# Fitting an antibody Fv to a bacterial multi-ubiquitin domain-containing protein

The site on this bacterial multi-ubiquitin domain-containing protein posed a mixed chemical problem. Carboxylates lay beside aromatic rings, prolines and exposed backbone, so a binder had to cover greasy surface while compensating polar groups for the water they lost. All structures and outcomes here were computed, and none was checked by experiment.

Target sequence: MVVNGREKTVPKGEYSFDQIVALAFDPVPTGNNIVFTITYRGGHGHKPEGILVEGESVKVKDGMIFNVKATDKS

Starting Fv: VH: QVQLVQSGAEVKKPGASVKVSCKASGYTSNDYKISWVRQAPGQGLEWMGWILDFLGVTSYNQKLQGRVTMTTDTSTSTAYMELRSLRSDDTAVYYCARRPIRGRKYREYWGQGTLVTVSS VL: DIVMTQSPDSLAVSLGERATINCKSSQSLLNPGVEMNALTWYQQKPGQPPKLLIYWSSTRASGVPDRFSGSGSGTDFTLTISSLQAEDVAVYYCQSQVSDSYTFGQGTKLEIK

This is the structural model for those sequences.
Amino acid sequence: MVVNGREKTVPKGEYSFDQIVALAFDPVPTGNNIVFTITYRGGHGHKPEGILVEGESVKVKDGMIFNVKATDKS
Amino acid sequence: QVQLVQSGAEVKKPGASVKVSCKASGYTSNDYKISWVRQAPGQGLEWMGWILDFLGVTSYNQKLQGRVTMTTDTSTSTAYMELRSLRSDDTAVYYCARRPIRGRKYREYWGQGTLVTVSS
Amino acid sequence: DIVMTQSPDSLAVSLGERATINCKSSQSLLNPGVEMNALTWYQQKPGQPPKLLIYWSSTRASGVPDRFSGSGSGTDFTLTISSLQAEDVAVYYCQSQVSDSYTFGQGTKLEIK
């Protein structure tokens, strides 16, 4: 998979919102006003693009591209 | 408060393997990134790799030439680092560090270090 | 991958004076997902594990005194101790965390003059 323009070799499987964030940032930006936005593309079949929201998971496969942004909404 | 306790010092011959453990006490260790760092005598810090707990996703320092394996046992809150095909220049103090992948404040916990001596 | 170069290799500063440690990376440390630089500073005292001081180039970790500050962007970064205390005698390391492969600088030894 690619996360924020960087290739990552990871097992196929289901990844949570928090786990995708942790693949994008180290350390994960902290603060009560930090909001993460996750979009993806290269999804399988008829779902080439999508948004991953907090509390959800996504099935990760080869060729998926993720964009993760951290925004301070203070 | 989380405390990390590493396994004791080891003396090894070249060609052997070593497996260092790092046990967390206190709260459960769900969804942690665990890093391993070593320091040869009189030298600086060298990053060895990290493992994302829960998923077992890893990233290793390429300079270790595939000789390292990192694993976790979530039931015991213990992380392991195994270094194979030991050489004398692998003599170092080996540290583990943990941080949660999510939290309101950044917290990083370090083990006390494990001396591994490789001598013929 | 990324080479991290610290300067100076050692530094002697009088108590209460300002200490400045520089770190230069061979590549930009700007993280594209946030407009912040993935540069971390560690303090290590003899016989102890490293201690996190600063992350994201300028954010102090919990429990780190206000006299420690980080600055810089792109490839050039600075750790500043505004008023040196006796307990600040240590080796200081910068580390790149912009990719999956992390790199430490060679360290800077800080002593009291």
């Amino acid at each position: 998979m690619v996360v924020n323009g960087r290739e990552k070799t990871v097992p196929k499987g289901e990844y949570s919102f928090d786990q995708i964030v942790a693949l994008a940032f180290d350390p994960v930006p902290t603060g009560n006003n930090i909001v993460f936005t996750i979009t993806y593309r290269g999804g399988h079949g008829h779902k080439p693009e999508g948004i991953l929201v907090e509390g959800e998971s996504v099935k990760v496969k080869d060729g998926m591209i993720f964009n993760v942004k951290a925004t301070d909404k203070s | 408060q989380v405390q990390l306790v590493q396994s004791g010092a080891e003396v090894k011959k070249p060609g052997a393997s070593v497996k260092v453990s790092c046990k967390a006490s206190g709260y459960t260790s769900n969804d942690y990134k665990i890093s391993w760092v070593r320091q040869a005598p009189g030298q600086g810090l060298e990053w060895m790799g990290w493992i994302l707990d829960f998923l077992g996703v890893t990233s290793y320092n390429q300079k270790l030439q595939g000789r390292v394996t990192m694993t976790t046992d979530t039931s015991t809150s213990t992380a392991y680092m195994e270094l194979r095909s030991l050489r004398s220049d692998d003599t170092a103090v080996y540290y583990c560090a943990r941080r949660p992948i999510r939290g309101r404040k950044y917290r990083e916990y370090w083990g006390q270090g494990t001396l591994v001596t490789v001598s013929s | 991958d990324i080479v991290m170069t610290q300067s100076p290799d050692s530094l002697a500063v009088s108590l209460g004076e300002r200490a400045t440690i520089n770190c230069k990376s061979s590549q930009s440390l700007l993280n594209p997902g946030v407009e912040m630089n993935a540069l971390t500073w560690y303090q290590q005292k003899p016989g102890q594990p490293p201690k996190l001081l600063i992350y994201w180039s300028s954010t102090r970790a919990s429990g780190v005194p206000d006299r420690f500050s980080g600055s810089g962007s792109g490839t050039d970064f600075t750790l500043t101790i505004s008023s040196l205390q006796a307990e600040d005698v240590a080796v200081y390391y910068c580390q790149s965390q912009v990719s999956d492969s992390y790199t430490f600088g060679q360290g800077t030894k800080l002593e009291i003059k």

Numbering is sequential along each chain. Binder residues carry VH or VL, and all others belong to the target. At the start, VH Lys33 and VH Arg99 formed salt bridges with Asp26, VH Arg102 paired with Asp18 and Glu54, and VL Trp56 lay against Phe25, Pro27 and Pro29. Each candidate was built from, and compared with, the best design so far, the working design.

## VH tyrosine 106 to serine and VL proline 32 to asparagine

For this candidate, binding was expected to be on par with the starting design, which was kept. In CDR-H3, VH Tyr106 had rested on Pro27, whereas serine only grazed Pro27 and Thr30. VL position 32, in CDR-L1, stayed peripheral with either residue. VH Arg99 gained contact with Pro27, perhaps offsetting the lost ring.

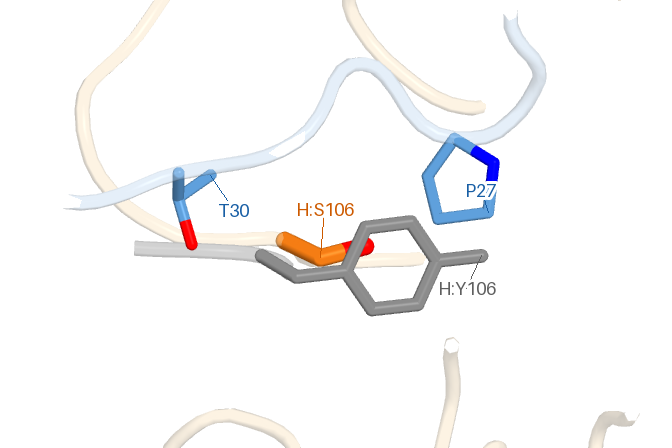
VH tyrosine 106 to serine near Pro27 and Thr30, with the old side chain gray, the new one orange and target residues blue. In every panel, a dashed line is a polar contact in that particular model; the text follows the consensus of the predictions, so the two can differ.

## VL glycine 33 to asparagine

All told, this candidate was predicted to bind more strongly, and it became the working design. The CDR-L1 glycine had offered a backbone hydrogen bond to Ala70. Asparagine kept that bond and added packing against Asn4 and Phe25, probably filling unused space. Elsewhere, VH Asp31 gained a hydrogen bond to Gln19, while VL Asn31 eased off Phe25.

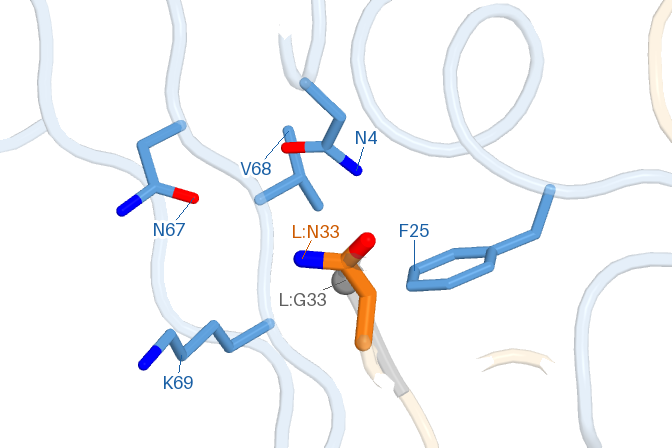
VL glycine 33 to asparagine, with Asn4, Phe25, Asn67, Val68 and Lys69.

## VH arginine 99 to tyrosine and VL aspartate 100 to glutamine

Once these edits were introduced, the Fv became a far weaker predicted binder, and both were dropped. VH Arg99 in CDR-H3 had paired with Asp26, while VL Asp100 in CDR-L3 had no stable contact in the working design. The candidate could not be placed reliably on the target, so contacts could not explain the loss.

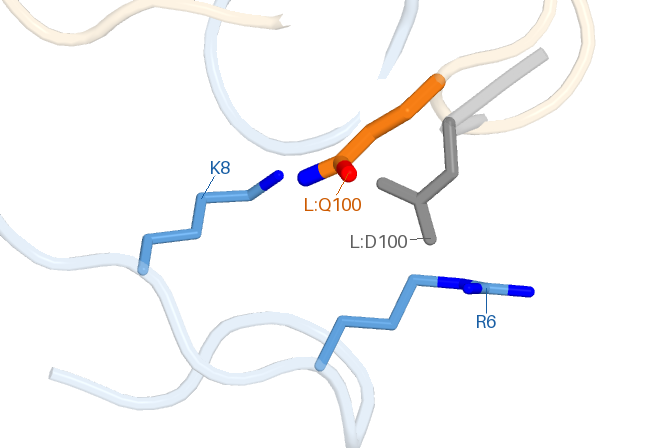
VL aspartate 100 to glutamine near Arg6 and Lys8, with the candidate overlaid on the earlier design's pose.

## VH arginine 104 to glutamate and VL asparagine 31 to glutamine

Predicted affinity declined, and the working design stood. VH position 104 in CDR-H3 skimmed the loop around Thr30 before and after, and VL position 31 traded a glancing contact with Phe25 for one with Arg6. Adding negative charge near an acidic site may have hurt, but these faint contacts gave no clear explanation.

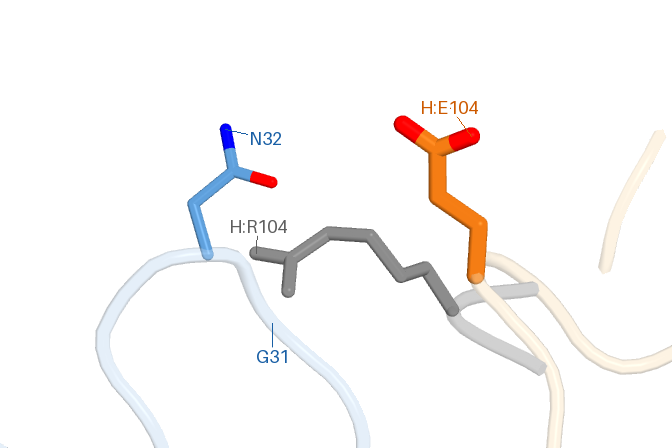
VH arginine 104 to glutamate beside Gly31 and Asn32.

## VH leucine 55 to glycine and VL tyrosine 102 to lysine

For this pair, binding was expected to be stronger, and both edits were carried forward. In CDR-L3, lysine replaced the tyrosine's hydrogen bond and packing at Asp26 with a salt bridge. In CDR-H2, glycine gave up the leucine's contacts with Tyr15 and Gln19, but neighbouring VH Phe54 settled against both. Either the charge pairing or the repacking could have driven the gain.

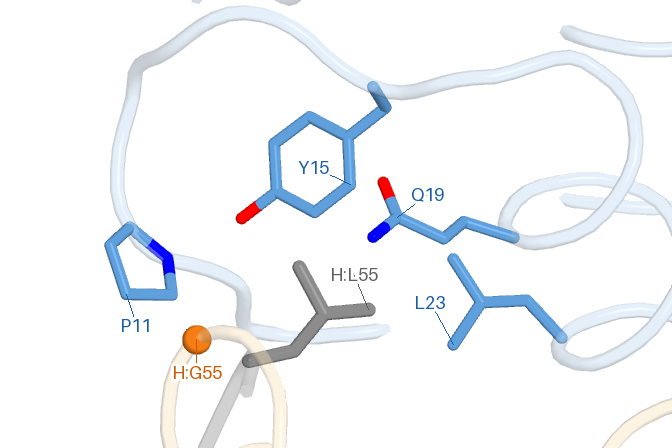
VH leucine 55 to glycine, with Pro11, Tyr15, Gln19 and Leu23.

## VH valine 57 to isoleucine and VL valine 34 to alanine

Overall, this candidate bound more strongly in the prediction and became the working design. The longer CDR-H2 isoleucine kept Val10 and reached Leu23, plausibly covering more hydrophobic surface. In CDR-L1, alanine retained Phe25 but released Pro29 and Ala70. Meanwhile VL Asn31 returned to Phe25, and VL Asn33 hydrogen-bonded to the Val68 backbone. Neither edit was tested alone.

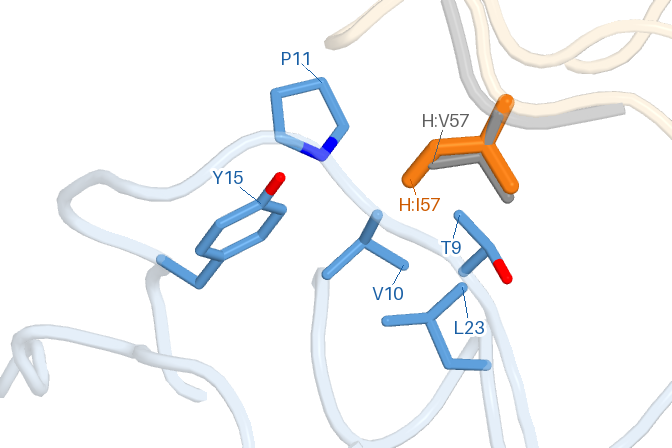
VH valine 57 to isoleucine among Thr9, Val10, Pro11, Tyr15 and Leu23.

## VH aspartate 31 to isoleucine and VH arginine 102 to tyrosine

With these edits, the Fv became a weaker binder in the model, and neither was kept. In CDR-H3, VH Arg102 had paired with Asp18 and Glu54 while lying against Val28 and Phe36. Tyrosine held only Asp18, through packing and a hydrogen bond. The CDR-H1 isoleucine exchanged a hydrogen bond to Gln19 for packing against Asp18 and Gln19. Lost charge pairing seemed the likeliest cost.

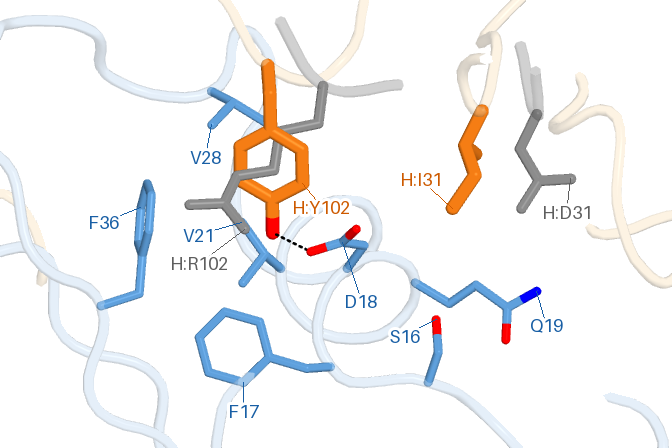
VH arginine 102 to tyrosine and VH aspartate 31 to isoleucine, with Asp18, Gln19, Val28 and Phe36.

## VH arginine 104 to proline and VH tyrosine 106 to leucine

Computed affinity showed no real departure from the working design, which was retained. VH position 104 remained marginal. VH Tyr106 had by now spread across Pro27, Val28 and Thr30 and hydrogen-bonded to the Val28 backbone. Leucine kept only Pro27, suggesting that the extra contacts contributed little.

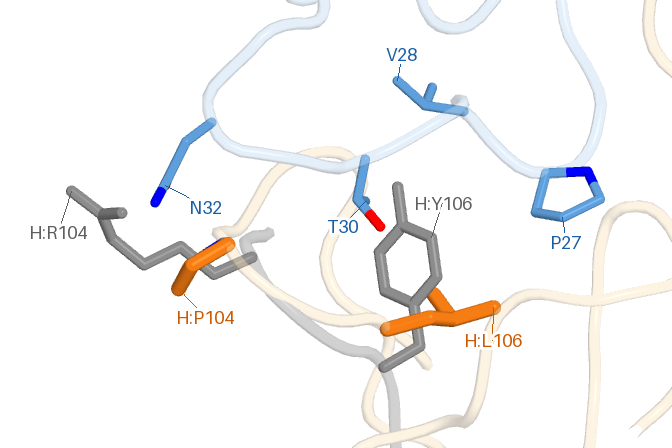
VH tyrosine 106 to leucine and VH arginine 104 to proline, along Pro27, Val28, Thr30 and Asn32.

## VH arginine 102 to valine

For the valine candidate, binding was expected to be weaker, so arginine stayed. Valine still touched Asp18 but lost the salt bridges and the reach to Val28 and Phe36. This single edit isolated the position, where arginine probably supplied both the charge and the length that the surface required.

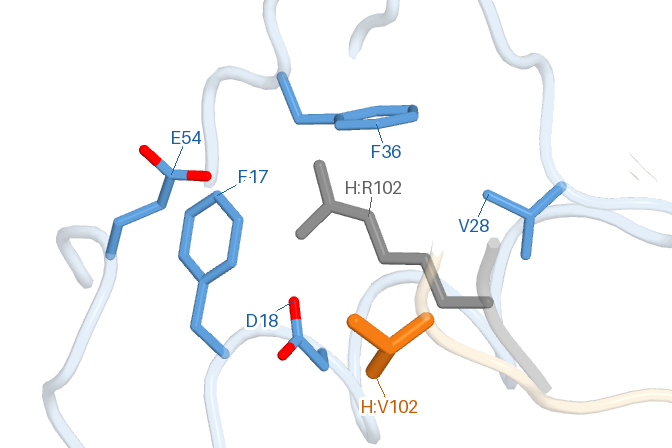
VH arginine 102 to valine, with Phe17, Asp18, Val28, Phe36 and Glu54.

## VH lysine 33 to proline and VH arginine 102 to tyrosine

Taken together, these edits weakened predicted binding and were discarded. Proline in CDR-H1 gave up the lysine's salt bridge with Asp26, and this time the tyrosine found no lasting partner. VH Trp50 also lost its hydrogen bond to Asp26. With both acidic patches affected, the proline's share remained unclear.

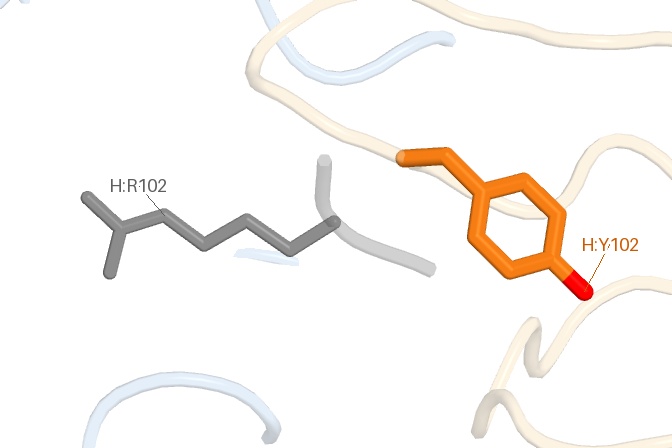
VH arginine 102 to tyrosine, with the old binder overlaid on the new pose and no target residue near enough to draw.

## VH arginine 102 to glutamate and VL tyrosine 55 to tryptophan

Once these edits were in, the Fv became a much weaker predicted binder, and the working design stood. Glutamate put a negative charge close to Asp18, presumably turning attraction into repulsion. In the VL framework, tryptophan kept Pro27 but lost the tyrosine's packing and hydrogen bond at Thr30. The salt bridge from VH Arg99 to Asp26 also disappeared.

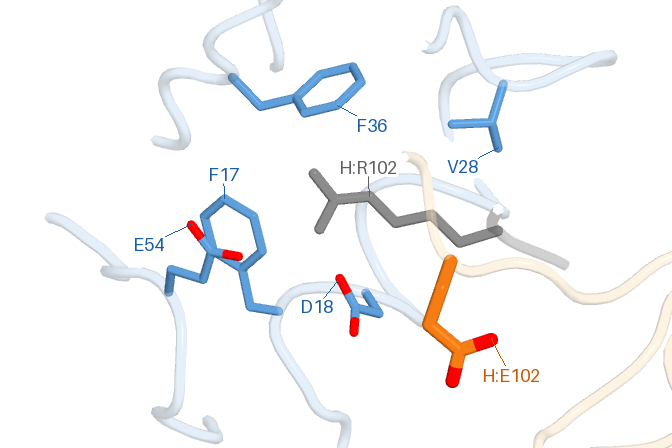
VH arginine 102 to glutamate, with Phe17, Asp18, Val28, Phe36 and Glu54.

## VH tyrosine 106 to tryptophan and VL lysine 102 to histidine

Modelled affinity fell steeply, and neither edit was retained. Tryptophan kept only Pro27, while histidine, shorter than lysine and mostly neutral, scarcely reached Asp26. Since serine and leucine had been tolerated at VH position 106, the lost salt bridge was the stronger suspect, although tryptophan's bulk could have contributed.

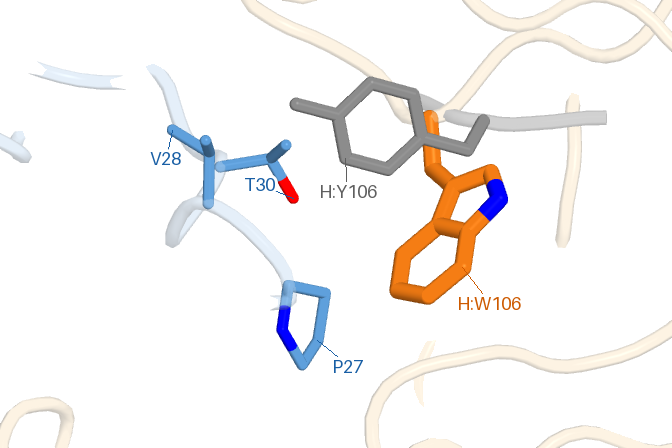
VH tyrosine 106 to tryptophan beside Pro27, Val28 and Thr30.

## VH arginine 99 to tyrosine

For this edit alone, binding was expected to roughly match the working design, which was kept. A hydrogen bond replaced the salt bridge to Asp26, packing against Pro27 was lost, and VL Asp100 paired with Lys8. The earlier collapse with this tyrosine may therefore have reflected the accompanying loss of VL Asp100, or the absence then of VL Lys102.

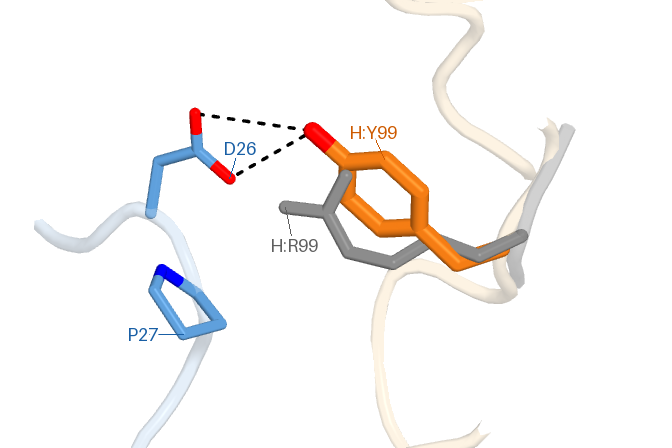
VH arginine 99 to tyrosine beside Asp26 and Pro27.

## VH lysine 33 to asparagine and VL tyrosine 55 to glutamine

On balance, this candidate was predicted to bind about as well and was not adopted. Asparagine hydrogen-bonded to Asp26 in place of the lysine's salt bridge, and glutamine kept Pro27 while releasing Thr30. Asp26 apparently tolerated a neutral donor while VH Arg99 and VL Lys102 remained nearby.

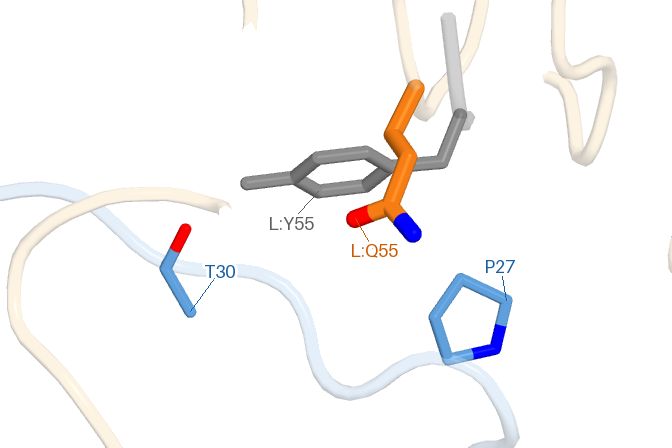
VL tyrosine 55 to glutamine, with Pro27 and Thr30.

## VL glutamine 97 to threonine

With threonine introduced, the Fv became neither a tighter nor a weaker predicted binder, and glutamine stayed. The CDR-L3 glutamine had only brushed Asp26. Threonine hydrogen-bonded to that residue's backbone, but VH Trp50 lost its own bond to Asp26, possibly an even trade.

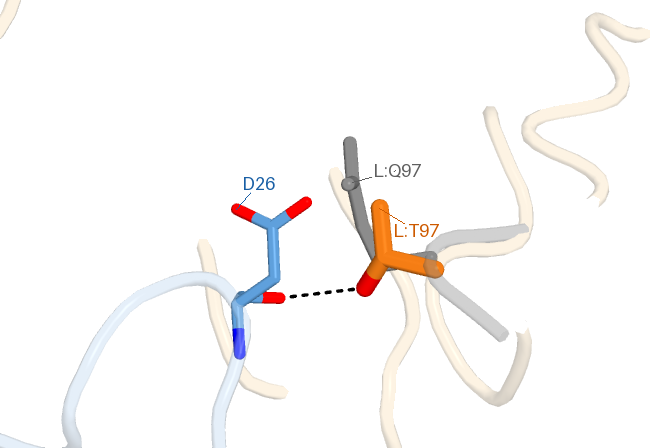
VL glutamine 97 to threonine beside Asp26.

## The final design and what the target wanted

The best design combined VL glycine 33 to asparagine, VL valine 34 to alanine, VL tyrosine 102 to lysine, VH leucine 55 to glycine and VH valine 57 to isoleucine. It was predicted to bind far better than the start, with a confidently modelled interface.

Final Fv: VH: QVQLVQSGAEVKKPGASVKVSCKASGYTSNDYKISWVRQAPGQGLEWMGWILDFGGITSYNQKLQGRVTMTTDTSTSTAYMELRSLRSDDTAVYYCARRPIRGRKYREYWGQGTLVTVSS VL: DIVMTQSPDSLAVSLGERATINCKSSQSLLNPNAEMNALTWYQQKPGQPPKLLIYWSSTRASGVPDRFSGSGSGTDFTLTISSLQAEDVAVYYCQSQVSDSKTFGQGTKLEIK

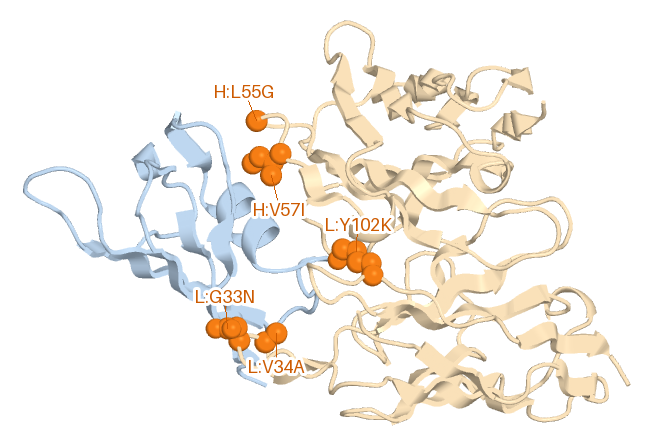
The final complex, with the target pale blue, the binder pale orange and side chains that differ from the start as orange spheres.

The predictions favored long, positively charged side chains at both acidic patches. The clearest case was VH Arg102, facing Asp18 and Glu54, since every candidate that replaced it fared worse. Around Asp26 they favored a cluster of VL Lys102, VH Lys33 and VH Arg99, although either VH member could give way to a neutral hydrogen-bond donor.

Around those charges, the favored designs packed closely, with VL Asn33 against Asn4 and Phe25, a small VL Ala34 beside it, and hydrophobic VH Phe54 and VH Ile57 over Tyr15, Val10 and Leu23. VL Trp56 covered the loop around Pro27 but was never varied, while VH position 106 tolerated smaller residues. The predictions argued against removing the charge at VH position 102, especially by reversing it, and more tentatively against histidine at VL position 102.